# Side-chain replacements in a minibinder against ribosomal protein bS6

The surface covered by the binder comprised a largely hydrophobic β-sheet face with scattered charges, an adjoining helix, and a C-terminal tail rich in alanine and glutamate. It belonged to the small ribosomal subunit protein bS6 from Planctomycetota.

Target sequence: MAATVYEGMFILDSNHYARNPSGVSGKIEKMIQDRGGEILASRLWVEQKLAYPIEDHKKGTYWLTYFRMTGEQLKPLNRDCQLNEDVLRQLILKVDQRLVDTLVSHALGESTSTEEPAAEEGAEAAPAAVATEG

Starting minibinder, 93 residues: GRRVRVRARSADGKRSVDARLFIEDDGRLEVESVTYAGRTYTPSDDLRVYEVNQPDASAVHIFLDGRPLIQIIIDKQLPDPDELFAFVLWLRN

Modelled complex:
């Protein structure tokens, strides 16, 4: 099957991350790579209070990845995440091919710019308020 | 389907978005309008919307004037299927 680009958002236990940041993020990257995935971008996005507790956690550390992988490996990857105690939730979304360069460059440009530490501007996650209007 | 309103403010308080979405019965997200910086936009050449609909999540990437603005992601794996949980990722150049 043809490989596709995915956006992986991993909500991590903030205490586990704080104790071993490179170990936690490195294991996420290794899980992807062990499934034949190619990492296009991998970075800390933000730490934010959750709108709902996840497994009694009131905040999470958001780790953002873009990776290329065959679709048949997504189910095994999701299982790997479920067995990883550092990961509270994962959301893996297909990326429209037209958006790949823009999204990957946005994720990488924040960390590679020498004139603007734009991670603060590009890394802000806004608290979401959701209301049904029906 | 049902209408959903997502309101978000950046951590520094300088940016806010008020998005009105429609969630179709099959889980697709449709952007009805976005209010940003005092102006209200509908999908158009100025406000482009790219949608993703998956069993575990739906999302929209929203571009304003050709530049990435926000991504809104609806998590569908909540314990109560009638509840919605949204993440807003600010995608700025």
């Amino acid at each position: 099957m043809a490989a596709t680009v995915y956006e992986g958002m991993f909500i991590l236990d903030s205490n586990h991350y704080a104790r071993n940041p490179s170990g936690v993020s490195g294991k996420i990257e290794k899980m992807i790579q062990d499934r034949g995935g190619e990492i296009l971008a991998s970075r800390l996005w933000v730490e934010q209070k959750l709108a709902y507790p996840i497994e009694d956690h009131k905040k999470g550390t958001y780790w953002l990845t873009y990776f290329r992988m065959t679709g048949e490996q997504l189910k095994p990857l999701n299982r790997d995440c479920q067995l990883n105690e550092d990961v509270l939730r994962q959301l893996i979304l297909k990326v429209d091919q037209r958006l790949v360069d823009t999204l990957v460059s946005h994720a990488l440009g924040e960390s590679t710019s020498t004139e603007e530490p734009a991670a603060e501007e590009g890394a802000e996650a806004a608290p979401a308020a959701v209301a049904t209007e029906g | 389907g049902r209408r959903v309103r997502v309101r978000a403010r950046s951590a520094d308080g300088k940016r806010s978005v008020d998005a009105r979405l429609f969630i179709e019965d099959d889980g697709r997200l449709e952007v009805e309008s976005v209010t940003y910086a005092g102006r209200t936009y509908t999908p158009s050449d100025d406000l482009r919307v790219y949608e993703v609909n998956q069993p575990d999540a739906s999302a929209v990437h929203i571009f304003l004037d050709g530049r990435p603005l926000i991504q809104i992601i609806i998590d569908k794996q909540l314990p109560d299927p009638d509840e919605l949980f949204a993440f807003v990722l600010w995608l700025r150049n």

All structures were modelled, and every binding outcome was a prediction drawn from them, not a measurement. Each mutant carried replacements in the binder and was compared with its parent, the working design, meaning the best one so far.

## 1. R9V and H61Y

Binder Arg9 grazed target Ala126, while His61 lay against Leu99 and Leu103 of the target helix. The predicted effect of this mutant was to improve binding, and both replacements were kept. Val9 made no steady contact, whereas Tyr61 retained the leucines and hydrogen-bonded to target Glu7. Tyrosine's longer reach and hydroxyl plausibly helped, although H61Y was not tested alone.

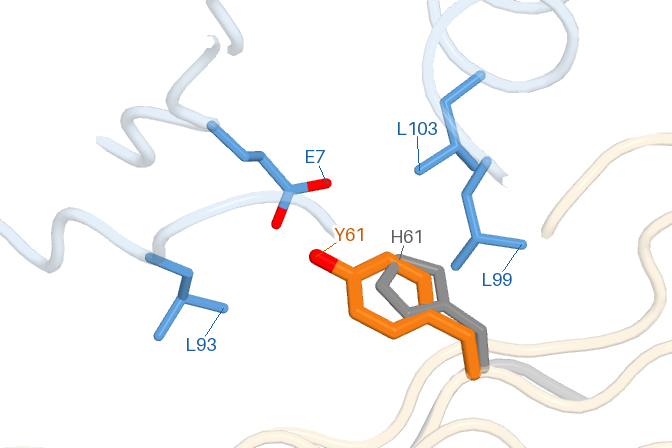
H61Y, with the old side chain gray, the new one orange, and target Glu7, Leu93, Leu99 and Leu103 blue. Each close-up shows one of several predicted models, with close polar atoms joined by dashes; the discussion ignores those that don't recur across predictions.

## 2. A11H, Y50K, Y61M and F85L

Binder Ala11 grazed target Glu124, Tyr50 rested on target Arg98 and Leu99, Tyr61 bonded to target Glu7, and Phe85 covered target Ala51 and Tyr52. Predicted affinity was severely compromised. Lys50 paired with target Asp96 but approached the like-charged Arg98, Met61 lost the Glu7 bond, and Leu85 made little contact. These costs apparently outweighed new backbone hydrogen bonds to the tail.

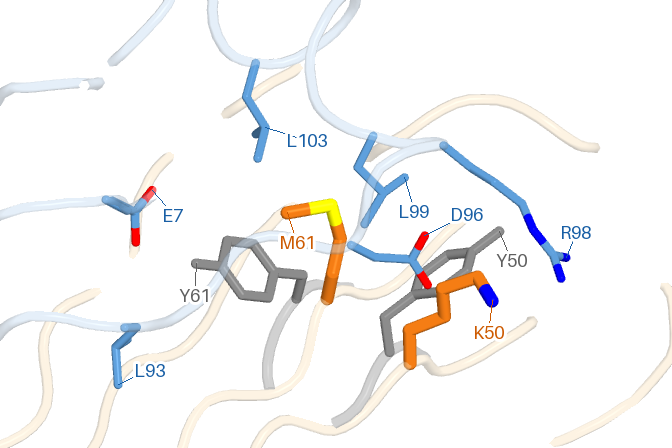
Y61M and Y50K beside target Glu7, Asp96, Arg98 and Leu99.

## 3. R3N, D56S, D75S and F85H

Binder Arg3 bonded through its backbone to target Glu133, Asp56 grazed target Leu91, Asp75 formed a salt bridge with target Arg89, and Phe85 covered target Ala51 and Tyr52. The replacements seemed to hurt modelled binding. Asn3 kept its backbone bond and Ser56 bonded to target Ile92, but Ser75 lost the salt bridge and His85 retained only Tyr52. The missing charge pair was a likely cause.

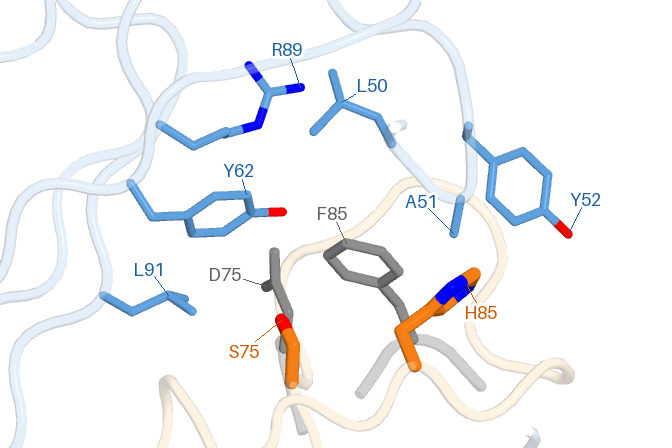
F85H and D75S beside target Ala51, Tyr52, Arg89 and Leu91.

## 4. R5M, A11N, D75L and W90M

Binder Arg5 paired with the backbone of target Ala131, Asp75 held its salt bridge, and Ala11 and Trp90 made only glancing contacts. The mutant weakened predicted affinity. In a shifted pose, Met5 and Asn11 had no steady partners and Met90 brushed target His106. Leu75 still touched target Leu91 but could not supply a charge, which probably contributed.

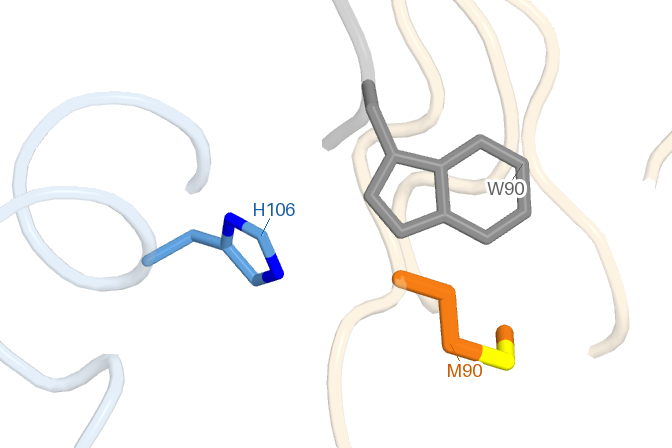
W90M near target His106, with the old binder laid onto the new pose.

## 5. I73F and Q77Y

Binder Ile73 sat on target Leu93, and Gln77 skimmed target Arg89, Gln90 and Leu91. In the model, binding moved sharply downward. Phe73 added contact with target Glu7 and Tyr77 leaned on target Arg89, but the pose shifted and binder Gln54 lost its bond to target Ile92. The rings may have been too bulky for this sheet face.

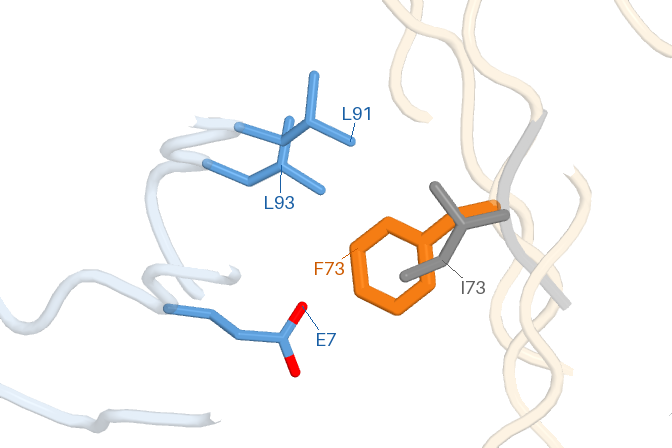
I73F beside target Glu7, Leu91 and Leu93.

## 6. R7V, P68H, Q71N and D75Y

Binder Arg7, Pro68, Gln71 and Asp75 engaged target Ala129, Thr102, Glu7 and Arg89, respectively. The computed effect was to reduce binding greatly. No reliable pose emerged, so new contacts could not be assigned. Shortening a hydrogen-bond donor while removing a charge may have undermined the binder's seventh strand.

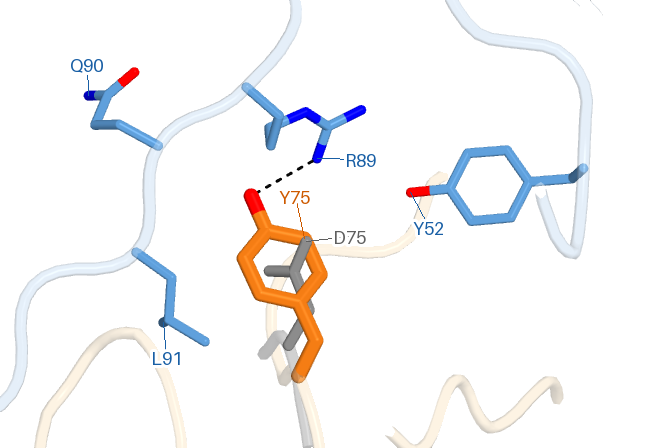
D75Y with target Tyr52, Arg89, Gln90 and Leu91.

## 7. Y61V and F63H

Binder Tyr61 linked target Glu7 to the helix, where binder Phe63 covered target Leu99 and Thr102. Expected affinity was compromised. The pose shifted, Val61 retained only Leu99, and His63 scarcely reached it. The helix appeared to prefer large hydrophobic partners.

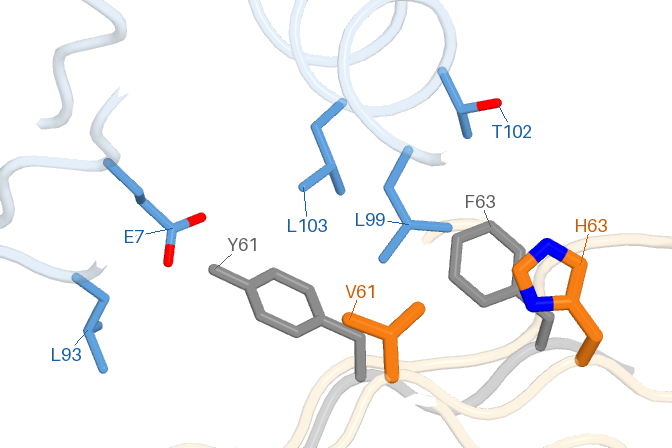
Y61V and F63H beside target Glu7, Leu99, Thr102 and Leu103.

## 8. Q54M, R67D, F87L and L89R

Binder Gln54 bonded to the target backbone at Ile92 and Lys94, and binder Arg67 had no steady partner. Phe87 touched target Ile11, Tyr62 and Leu91, and Leu89 touched target Met9 and Trp45. The replacements seemed to help predicted binding, and all entered the working design.

The new binder Arg89 formed a salt bridge with target Glu7, hydrogen-bonded to target Tyr66 and lay along target Trp45 and Leu64. Met54 rested on target Leu93 and Lys94, Leu87 kept target Tyr62, and Asp67 remained free. Arginine plausibly suited its site because its long chain could cross hydrophobic surface to reach an acid, although its contribution was not isolated.

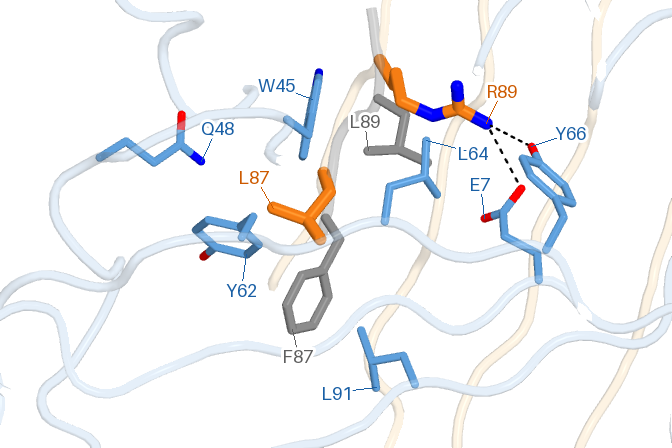
L89R and F87L among target Glu7, Trp45, Tyr62, Leu64 and Tyr66.

## 9. Y50F, D75S, L78V and L84F

Binder Tyr50 rested on the target helix, while Asp75, Leu78 and Leu84 met target Arg89, Tyr52 and Val130, respectively. The mutant weakened computed affinity. Phe50, Val78 and Phe84 preserved their partners, leaving the salt bridge lost at Ser75 as the likeliest explanation.

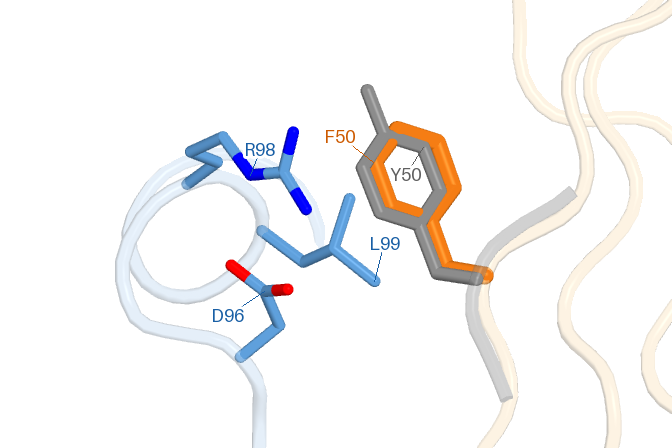
Y50F beside target Asp96, Arg98 and Leu99.

## 10. R7T, Y50S, D75L and L87H

Binder Arg7 paired with target Ala129, Tyr50 with the helix, Asp75 with target Arg89, and Leu87 with target Tyr62. According to the model, binding fell steeply. The binder could not be placed with confidence, perhaps because a charge pair and hydrophobic packing were removed together.

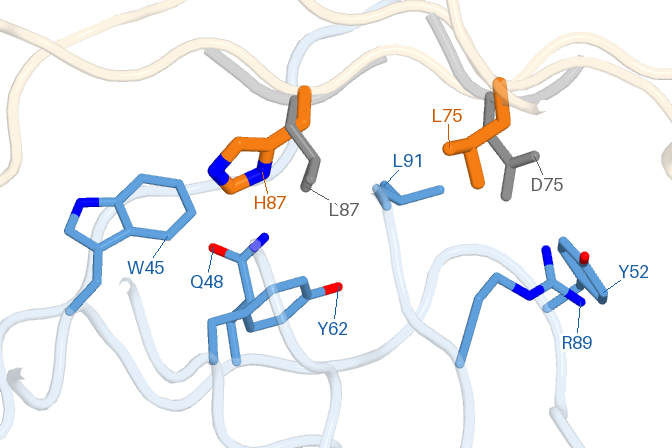
L87H and D75L laid onto the earlier design's pose, near target Tyr62, Arg89 and Leu91.

## 11. D18E, I74V, E83F and L84P

Binder Asp18, Ile74 and Glu83 lacked steady target contacts, while Leu84 touched target Val130. The predicted effect was to improve binding, and all four replacements were carried forward. Phe83 now spanned target Ala51 and Val130, whereas Glu18, Val74 and Pro84 had no steady partners. Elsewhere, binder Arg5 gained a salt bridge with target Glu133. Exchanging an unengaged acid for a ring between two nonpolar residues may have supplied the gain, possibly with proline stiffening the loop.

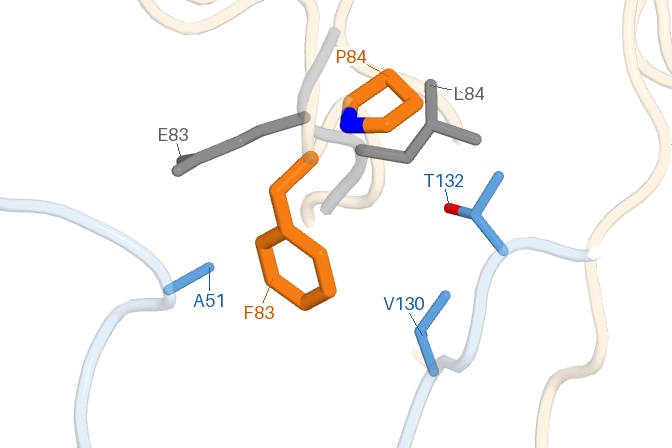
E83F and L84P beside target Ala51, Val130 and Thr132.

## 12. V6W and Y50I

Binder Val6 grazed target Ala129 and Val130, and Tyr50 rested on target Arg98 and Leu99. Modelled affinity was badly compromised. Trp6 reached target Ala128, Ile50 traded Arg98 for target Asp96, and binder Phe63 lost target Thr102. A branched side chain may have fitted the helix less well than a flat ring, though the tryptophan could also have been responsible.

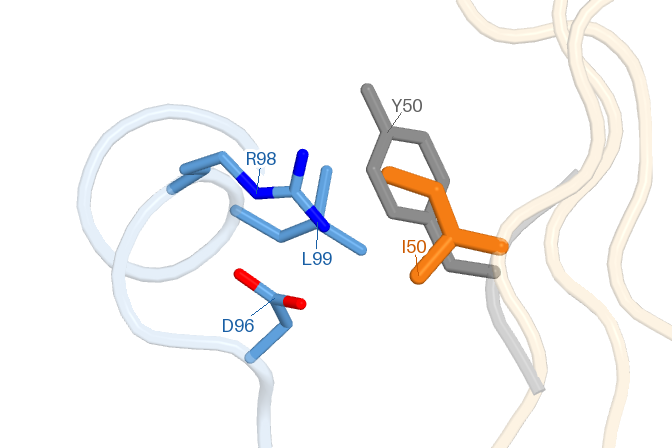
Y50I beside target Asp96, Arg98 and Leu99.

## 13. Q71F, D75R, F85L and L87F

Binder Gln71 bonded to target Glu7, Asp75 paired with target Arg89, Phe85 brushed target Ala51, and Leu87 touched target Met9 and Tyr62. The replacements seemed to hurt predicted binding severely. No dependable pose was obtained. Removing a donor to Glu7 and setting arginine opposite arginine were plausible causes.

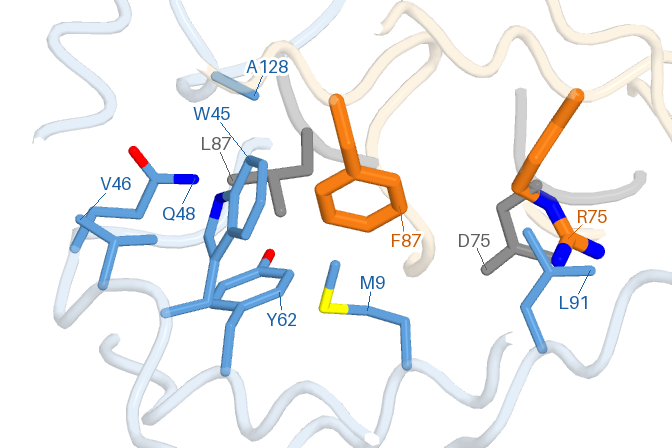
L87F and D75R with target Met9, Trp45, Tyr62 and Leu91.

## 14. V4K, V9F, F85R and W90I

Binder Val4 and Trp90 lay on target Thr132 and Ala125, while Val9 and Phe85 grazed target Ala126 and Ala51, respectively. The mutant greatly weakened expected affinity. Arg85 reached target Tyr52, but the other new residues made only faint contacts. The pose shifted and the salt bridges to target Glu133 disappeared, suggesting a loosened hold on the tail.

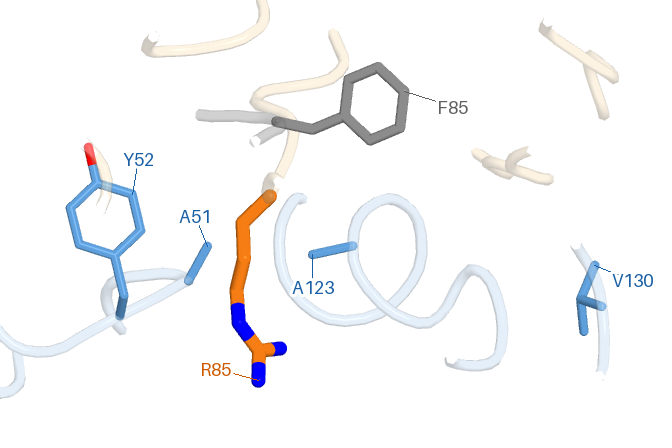
F85R beside target Ala51, Tyr52, Ala123 and Val130.

## 15. Y50N, D75W, R89F and W90F

Binder Tyr50 touched the helix and Trp90 the tail, while binder Asp75 and Arg89 paired with target Arg89 and Glu7, respectively. In the model, binding dropped sharply. No trustworthy pose remained, possibly because neither salt bridge could survive an aromatic replacement.

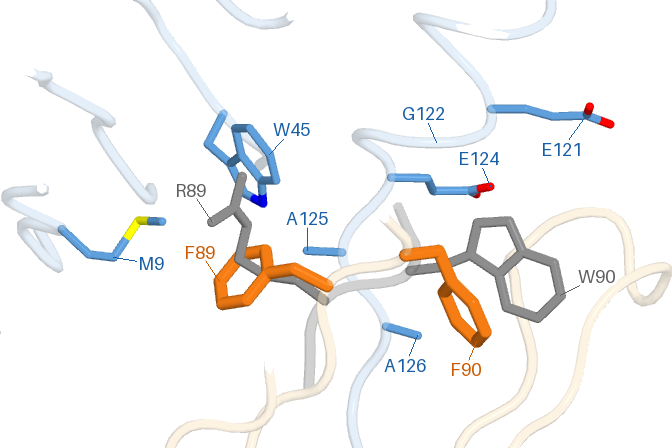
R89F and W90F with target Met9, Trp45, Glu124 and Ala125.

## 16. S10P and I73F

Binder Ser10 had no steady partner, and Ile73 sat on target Leu93. The computed effect was a large reduction in binding. Pro10 remained unengaged, Phe73 moved to target Leu91, and binder Leu87 and Arg89 both lost target Met9. As in mutant 5, the ring probably disturbed neighbouring packing, although proline might also have strained its loop.

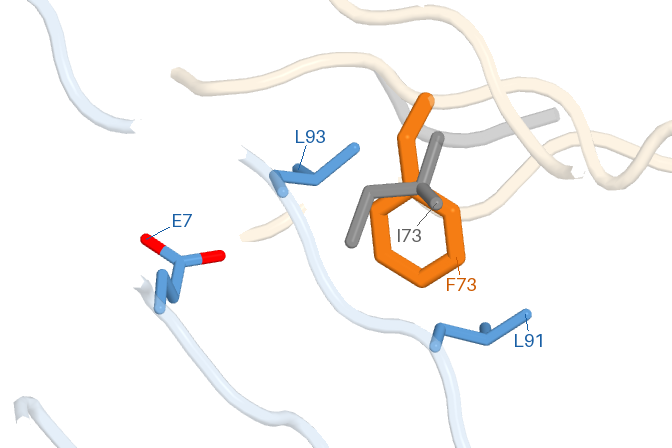
I73F with target Glu7, Leu91 and Leu93.

## 17. Y50F, M54A, Y61S and F83V

Binder Tyr50 and Tyr61 covered the helix, the latter also bonding to target Glu7. Met54 touched target Tyr6, Leu93 and Lys94, and Phe83 spanned target Ala51 and Val130. Predicted affinity was heavily compromised. Phe50 kept its contacts, but Ala54, Ser61 and Val83 made little or none, presumably being too short to reach.

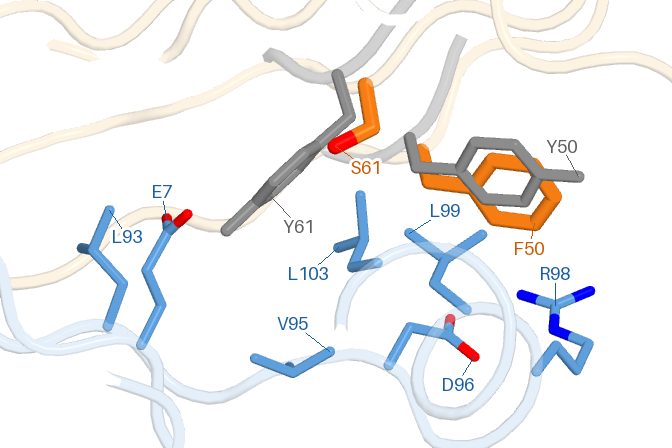
Y61S and Y50F beside target Glu7, Arg98, Leu99 and Leu103.

## 18. R3Y and L87W

Binder Arg3 paired with the backbone of target Glu133, and Leu87 touched target Met9 and Tyr62. The replacements seemed to hurt modelled binding greatly. Tyr3 preserved the backbone bond, whereas Trp87 exchanged Met9 for target Leu91, and binder Arg89 also lost Met9. Excess bulk at position 87 was the more likely cause.

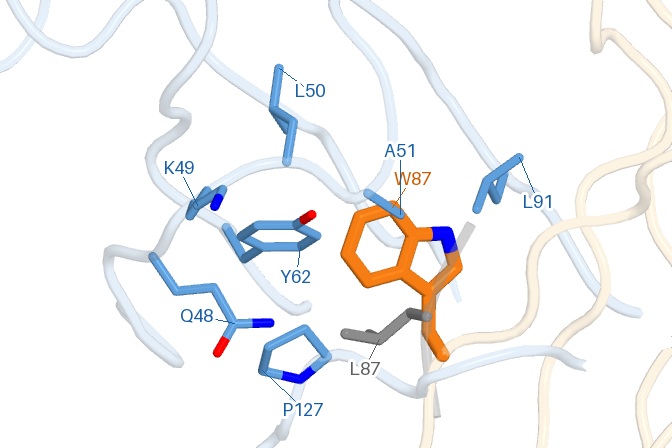
L87W among target Gln48, Ala51, Tyr62 and Leu91.

## The resulting design and the target's preferences

Mutant 11 was the best design overall and was predicted to bind far better than the start. It carried R9V, D18E, Q54M, H61Y, R67D, I74V, E83F, L84P, F87L and L89R.

Final sequence: GRRVRVRAVSADGKRSVEARLFIEDDGRLEVESVTYAGRTYTPSDDLRVYEVNMPDASAVYIFLDGDPLIQIIVDKQLPDPDFPFALVRWLRN

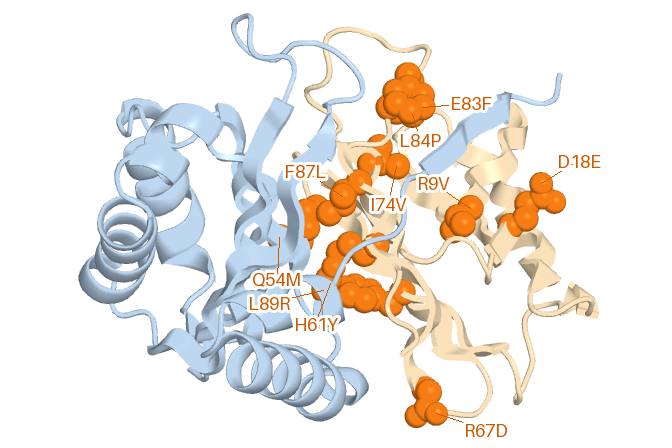
The final complex, with the target pale blue, the binder pale orange, and side chains differing from the start as orange spheres.

Because replacements always came in groups, preferences at single positions remained inferences. On the target sheet, the predictions favored hydrophobic packing combined with matched polar groups. Binder Val52, Met54 and Ile73 gathered around target Leu93, and Leu87 covered target Met9 and Tyr62. Binder Tyr61, Gln71 and Arg89 converged on target Glu7, while an acid at binder position 75 paired with target Arg89.

Against the helix, the predictions favored aromatic rings at binder positions 50, 61 and 63. Another ring at 83 joined target Ala51 to the tail, which was also held by backbone pairing with the first strand and by salt bridges from binder Arg5 and Arg20 to target Glu133. The predictions disfavored mutants that removed the acid at 75, shrank the side chains at 54, 61 and 83, gave up the ring at 50, or introduced phenylalanine at 73 or tryptophan at 87.